Q: How does a binder hold on to a surface where acidic side chains sit among leucines, a valine and histidines? The target is a phospholipase from Actinomycetota, possibly a single domain of it, and the binder is a nanobody.

Target: MTPNHHHSTVARPEHVMLDLGPGVGALVLHTGADLHGVEIEISPAGSDAERSHKQVHERPVAGRPLYGAVFDRLPAGEYTLWLDDRPLRRKVAVAGAAVTDISIKEAQQ

Starting nanobody: QVQLQESGGGLVQAGGSLRLSCAASGNTFSKKNMGWYRQAPGKEREFVAAISSYGSTSYADSVKGRFTISRDNAKNTVYLQMNSLKPEDTAVYYCASGGGRYWGQGTQVTVSS

A: It has to replace the water around those acids with polar partners while fitting the nonpolar groups between them. All structures and outcomes here are computed, not measured. Numbering runs sequentially along each chain, without an antibody scheme.

Q: Could editing Ser56 to Thr, in the binder's CDR2 loop, cost it some grip?

A: No, the predicted grip stays about the same. Both side chains offer a hydroxyl and hydrogen-bond to target Glu39. The edit is not kept.

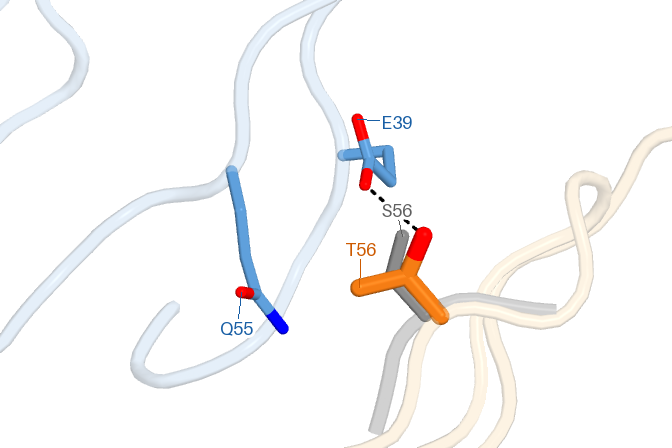
Ser56 to Thr near target Glu39 and Gln55, with the old side chain gray, the new one orange and target residues blue. Only one of the repeated predictions is pictured each time, with dashes for its possible hydrogen bonds; the discussion ignores those that don't recur across predictions.

Q: Does Ser52 to Arg, also in CDR2, hurt or help?

A: It hurts predicted binding. Serine rests against target Glu39, whereas the arginine variant cannot be placed reliably. Bulk may outweigh the attractive charge, and serine stays.

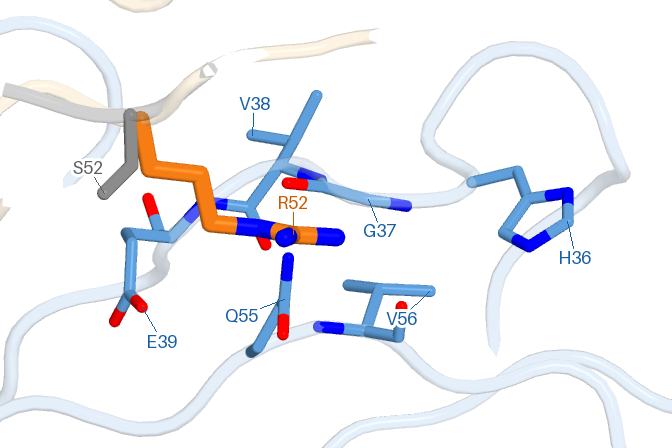
Ser52 to Arg, overlaid on the earlier pose, near target Val38, Glu39 and Gln55.

Q: I need something at least as good as the best design so far. Does Lys32 to Trp, in CDR1, clear that bar?

A: Yes, it roughly matches it in the predictions. Either residue lies against target Asp84. The backbone of binder Gly99 gains a hydrogen bond to that aspartate, but with no clear benefit, so lysine stays.

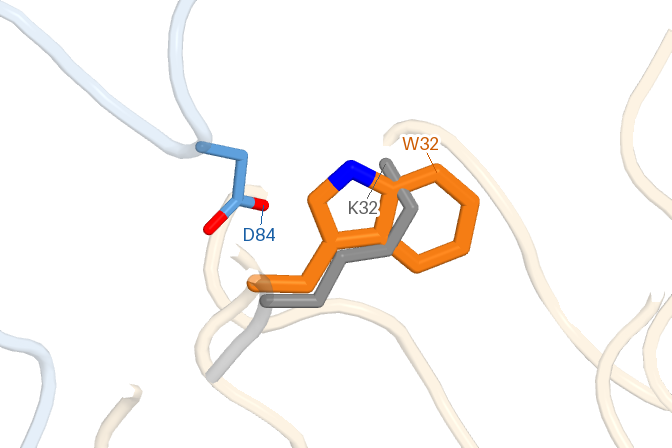
Lys32 to Trp beside target Asp84.

Q: Should Tyr54 to Arg, in CDR2, count as a gain-of-binding variant?

A: Yes, it gains predicted binding. Tyrosine contacts target Glu39, Glu41 and His53, hydrogen-bonding to Glu41. Arginine still lies against Glu41 and His53 and forms salt bridges with both glutamates, which probably explains the gain. This becomes the best design so far.

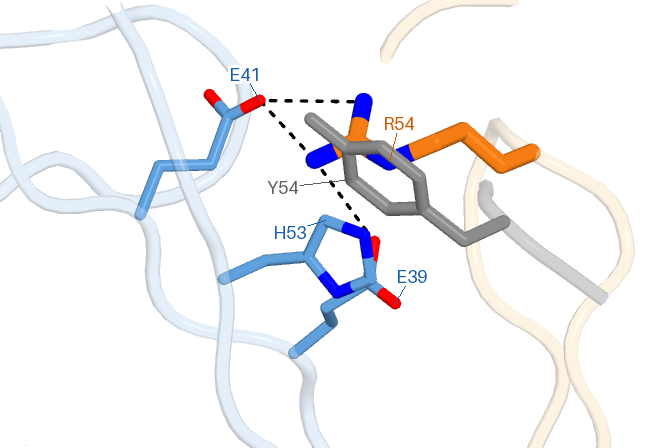
Tyr54 to Arg among target Glu39, Glu41 and His53.

Q: Are Ser52 to Lys and Ser58 to Trp in CDR2, with Arg101 to Lys in CDR3, likely to reinforce the interaction?

A: No, they are predicted to undermine it severely. Beforehand, Ser52 meets target Glu39, Ser58 grazes target Gly37 and Gln55, and Arg101 brushes target Ala107 and Gln109. The variant has no dependable placement and is dropped. Crowding at 52 is plausible, but no edit can be singled out.

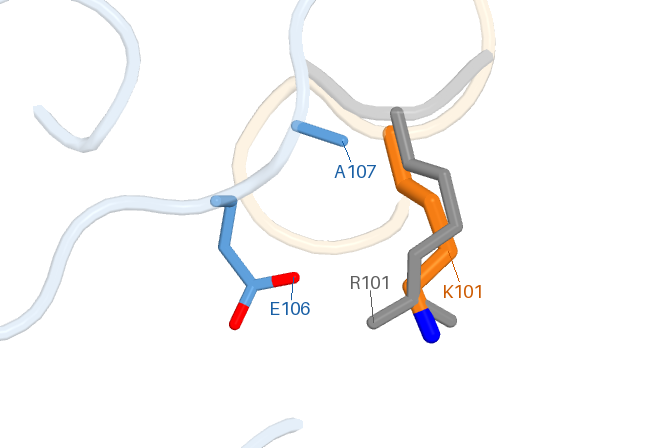
Arg101 to Lys, overlaid on the earlier pose, near target Glu106 and Ala107.

Q: What is the expected effect of Ser52 to Thr, Arg54 to Ser and, in CDR3, Gly99 to Lys?

A: They are expected to diminish binding greatly. They alter a contact with target Glu39, remove the arginine's salt bridges and add bulk where glycine skims target Asp34, Leu35 and Glu106. Any of these could matter, as the new arrangement is uncertain. None is kept.

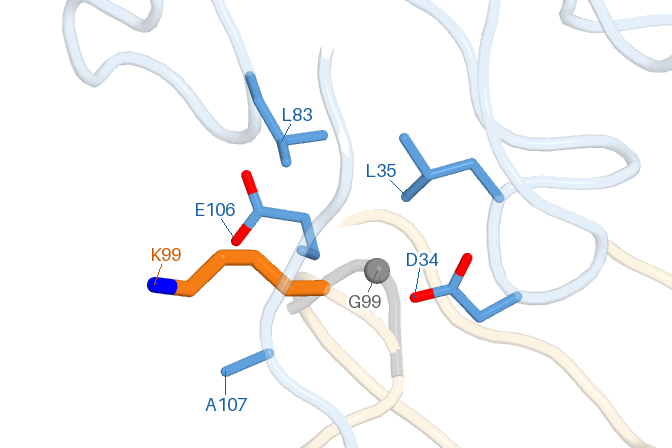
Gly99 to Lys, overlaid on the earlier pose, near target Asp34, Leu35 and Glu106.

Q: Could Lys31 to Ser in CDR1, with Arg54 to Tyr and Arg101 to Tyr, loosen the grip?

A: Yes, the modelled grip loosens sharply, leaving no clear binding mode. Lys31 forms a salt bridge with target Asp85 that serine cannot. Shedding three positive charges against an acidic site may be costly, though the edits are not separated. The variant is discarded.

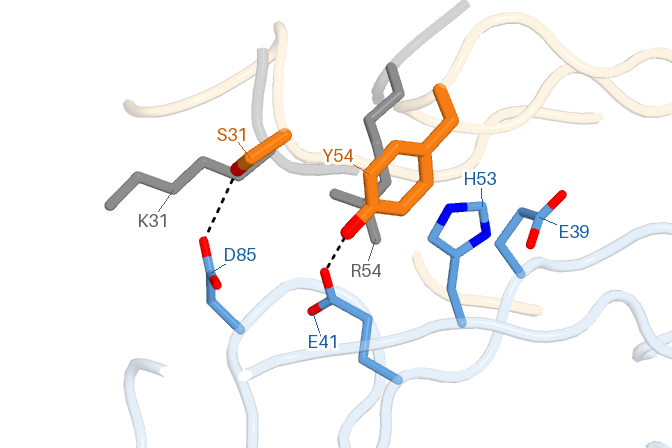
Arg54 to Tyr and Lys31 to Ser with target Glu39, Glu41, His53 and Asp85.

Q: Does Gly98 to Arg, in CDR3, help or hurt?

A: It hurts in the predictions. Glycine lightly touches target Leu83, Asp84 and Glu106, and with arginine the contacts become uncertain. The loop may need glycine's small size or flexibility, and Gly98 stays.

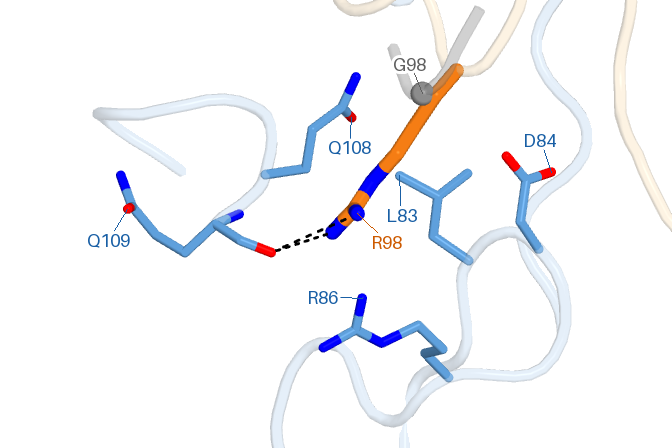
Gly98 to Arg near target Leu83, Asp84 and Arg86.

Q: Does a variant with Ser58 to Asn, Gly99 to Tyr and Gly100 to Lys at least equal the best design so far?

A: No, it is predicted to fall short and is set aside. The original residues only skim the target, Gly100 doing so at target Asp34 and Gln109, and their replacements cannot be located with confidence. Losing neighbouring glycines might distort CDR3, but the contacts do not settle the cause.

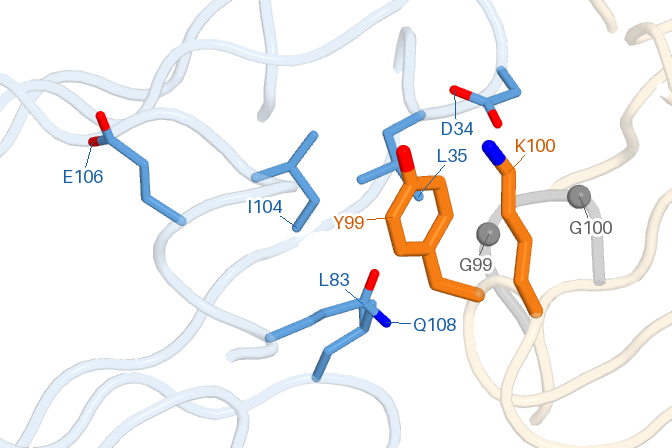
Gly99 to Tyr and Gly100 to Lys near target Asp34, Leu35 and Glu106.

Q: Is there a gain from combining Ser56 to Asp, Ser58 to Arg and Gly98 to Asn?

A: No, the computed loss of binding is large, with no trustworthy arrangement. All three original residues make only slight contact. Aspartate at 56 might repel target Glu39, and Gly98 is again replaced, but their shares are unknown. Nothing carries forward.

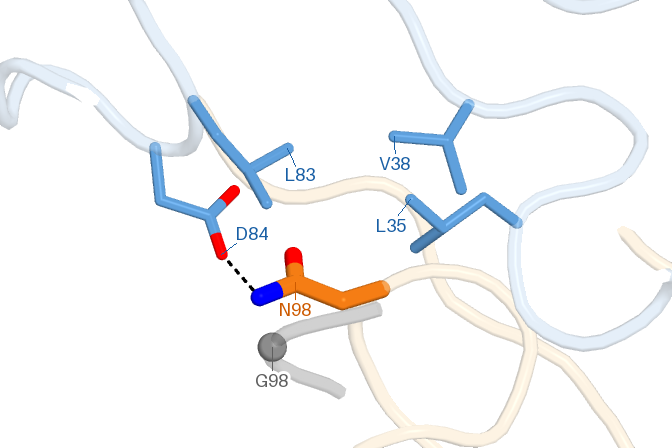
Gly98 to Asn near target Leu35, Val38, Leu83 and Asp84.

Q: Would Arg54 to Gly, Ser56 to Thr and Gly99 to Tyr reinforce the interaction?

A: No, they are predicted to weaken it greatly, leaving the complex ill defined. Glycine cannot bridge to target Glu39 and Glu41, and tyrosine may crowd CDR3. Thr56 alone is neutral in the starting design, so the other edits are likelier causes. None is retained.

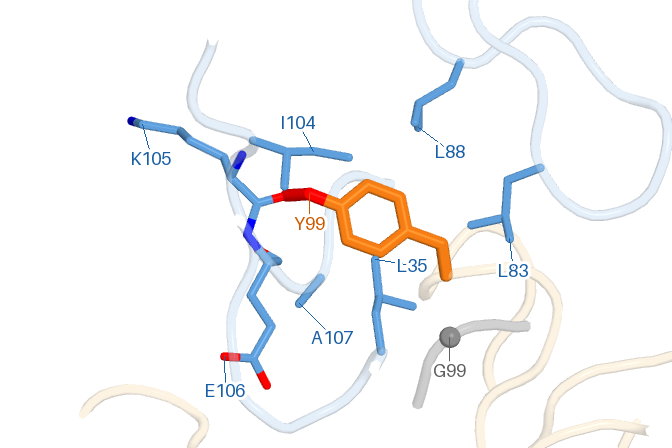
Gly99 to Tyr near target Leu35, Leu83 and Ile104.

Q: In short, what should I expect from Ser56 to Gly?

A: It is expected to diminish binding. Serine here only brushes target Glu39 and Gln55, so contacts hardly explain why the variant has no settled position. Glycine may make CDR2 too mobile. Serine stays.

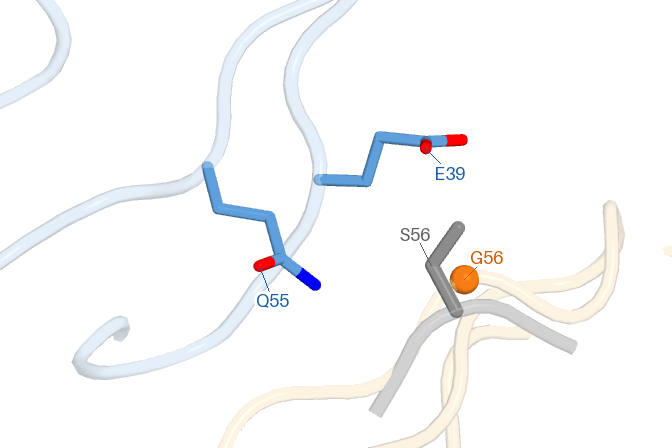
Ser56 to Gly near target Glu39 and Gln55.

Q: Could Tyr102 to His, at the end of CDR3, cost some grip?

A: No, the predicted grip tightens. Tyrosine grazes target Gln109, and histidine has no lasting target contact, but its neighbours gain. Binder Gly100 forms a backbone-to-backbone hydrogen bond with target Asp34, while binder Arg101 forms a salt bridge with that aspartate and leans on target Leu35. The edit seems to reposition the loop. This is now the best design so far.

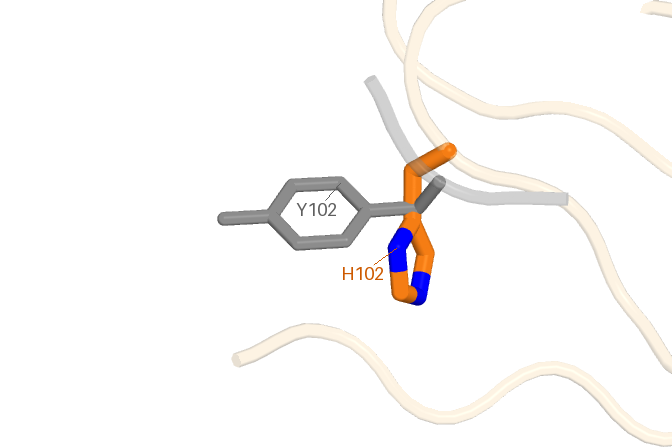
Tyr102 to His, with no target residue close enough to draw.

Q: Does Asn33 to Phe, in CDR1, hurt or help?

A: It hurts predicted binding badly. Asparagine nestles against target Val38 and Glu39, hydrogen-bonds to the Glu39 backbone, and bonds to target Asp84 through both side chain and backbone. Phenylalanine is larger and lacks the amide, which probably explains why no convincing complex emerges. Asn33 stays.

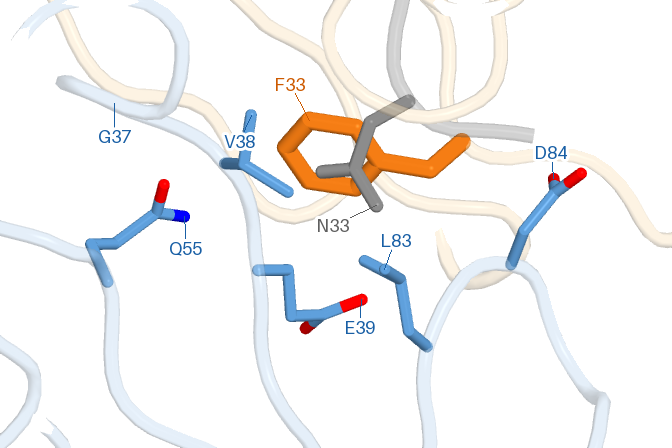
Asn33 to Phe near target Val38, Glu39 and Asp84.

Q: With His102 in place, does Gly98 to Arg match the best design so far?

A: No, it is predicted to fall far short and is dropped. Glycine now sits lightly against target Asp34, Leu35, Val38 and Asp84. Despite the nearby acids, arginine again leaves the placement uncertain, suggesting that room or backbone shape matters more than charge.

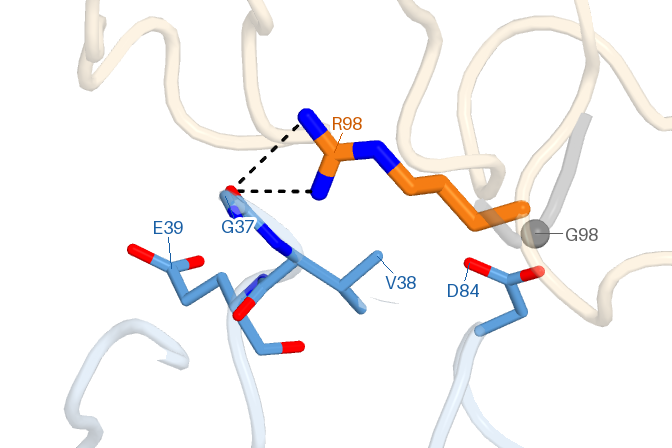
Gly98 to Arg near target Val38, Glu39 and Asp84.

Q: Do Arg54 to Tyr, Ser56 to Thr and Ser58 to Ala make a gain-of-binding variant?

A: Yes, predicted binding improves, and all three carry forward. Tyr54 trades the salt bridges for a hydrogen bond to target Glu41, lying against it and target His53. Thr56 presses on target Glu39 and hydrogen-bonds to it, while Ala58, like serine, only grazes the target. The backbone of binder Thr57 gains a hydrogen bond to target Gln55, although binder Asn33 and Phe47 lose close packing with target Glu39 and Gly37, respectively. Threonine may take over Glu39 from arginine, but no single edit can be credited.

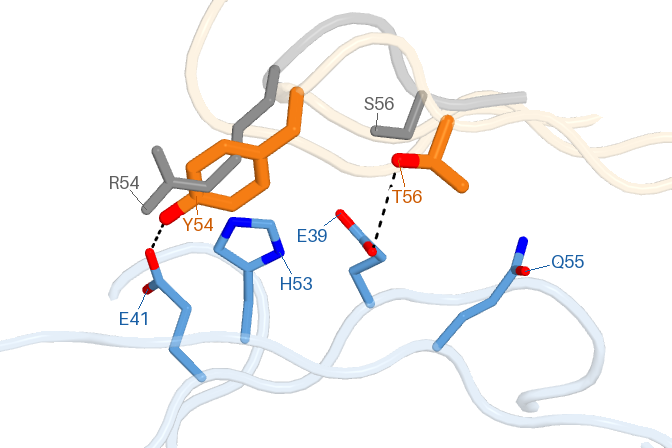
Arg54 to Tyr and Ser56 to Thr with target Glu39, Glu41, His53 and Gln55.

Q: Is Gly99 to Asn likely to reinforce the interaction?

A: No, it is predicted to undermine it severely. Glycine only skims target Asp34 and Val38, yet asparagine leaves no reliable fit. As every replacement tried at 99 appears in a poorer variant, the loop probably needs glycine, which stays.

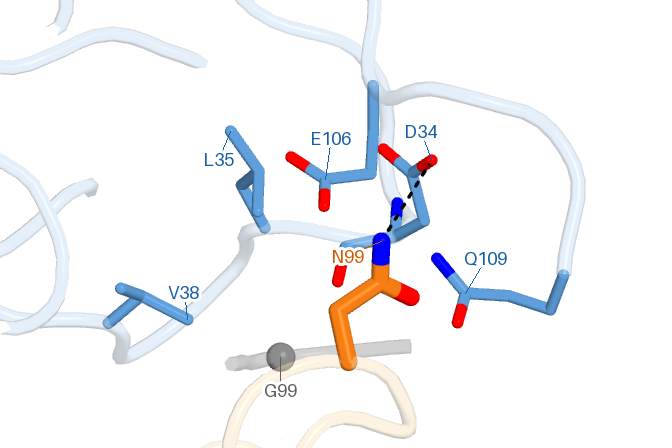
Gly99 to Asn near target Asp34, Leu35 and Val38.

Q: What is the expected effect of Tyr54 to Gly?

A: It is expected to diminish binding greatly. The hydrogen bond to target Glu41 and the ring's contact with target His53 are no longer possible, which likely explains the unresolved binding mode. Tyrosine stays.

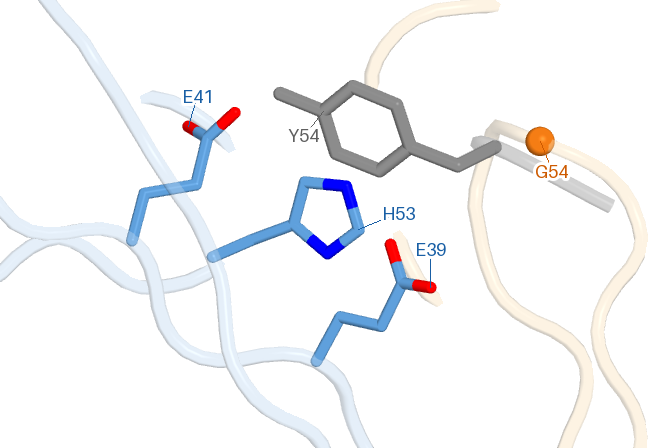
Tyr54 to Gly near target Glu39, Glu41 and His53.

Q: Which design comes out best overall?

A: The one that differs from the start by Ser56 to Thr, Ser58 to Ala and Tyr102 to His, with Tyr54 restored. Its predicted binding is far better than the start's, and its interface is modelled with confidence.

Final nanobody: QVQLQESGGGLVQAGGSLRLSCAASGNTFSKKNMGWYRQAPGKEREFVAAISSYGTTAYADSVKGRFTISRDNAKNTVYLQMNSLKPEDTAVYYCASGGGRHWGQGTQVTVSS

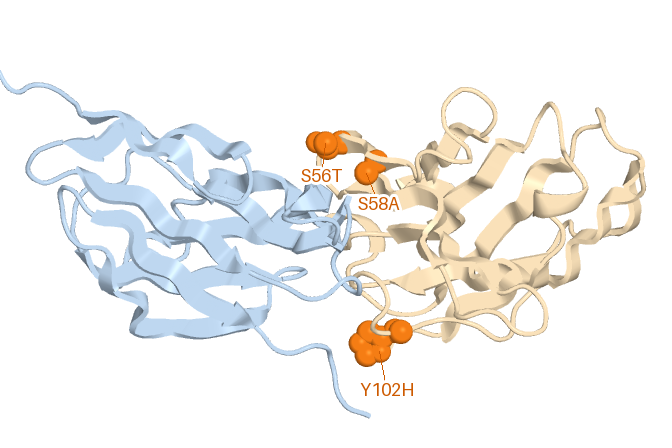
The final complex, with the target pale blue, the binder pale orange and side chains that differ from the start as orange spheres.

Q: What does this target want from a binder?

A: The predictions favor well-fitted partners for its acids. In CDR1, that means Lys31 paired with target Asp85, and Asn33's compact amide between target Asp84 and the Glu39 backbone. In CDR2, they favor small hydroxyl residues, Ser52 and Thr56, at target Glu39, and a long hydrogen-bonding side chain at 54, tyrosine or arginine depending on context, reaching target Glu41 and His53.

In CDR3, they favor glycines at 98 to 100, with backbone bonds to target Asp84 and Asp34, and Arg101 pairing with Asp34 while lying across target Leu35 and Leu83. Binder His102 appears to support this indirectly. From the framework, Tyr37 bonds to the target's Asp34 backbone and Phe47 rests on target His36.

They disfavor bulk at binder positions 33, 52, 98 and 99, and glycine at 54 or 56. Even on this acidic surface, added positive charge seems to pay only where the side chain fits.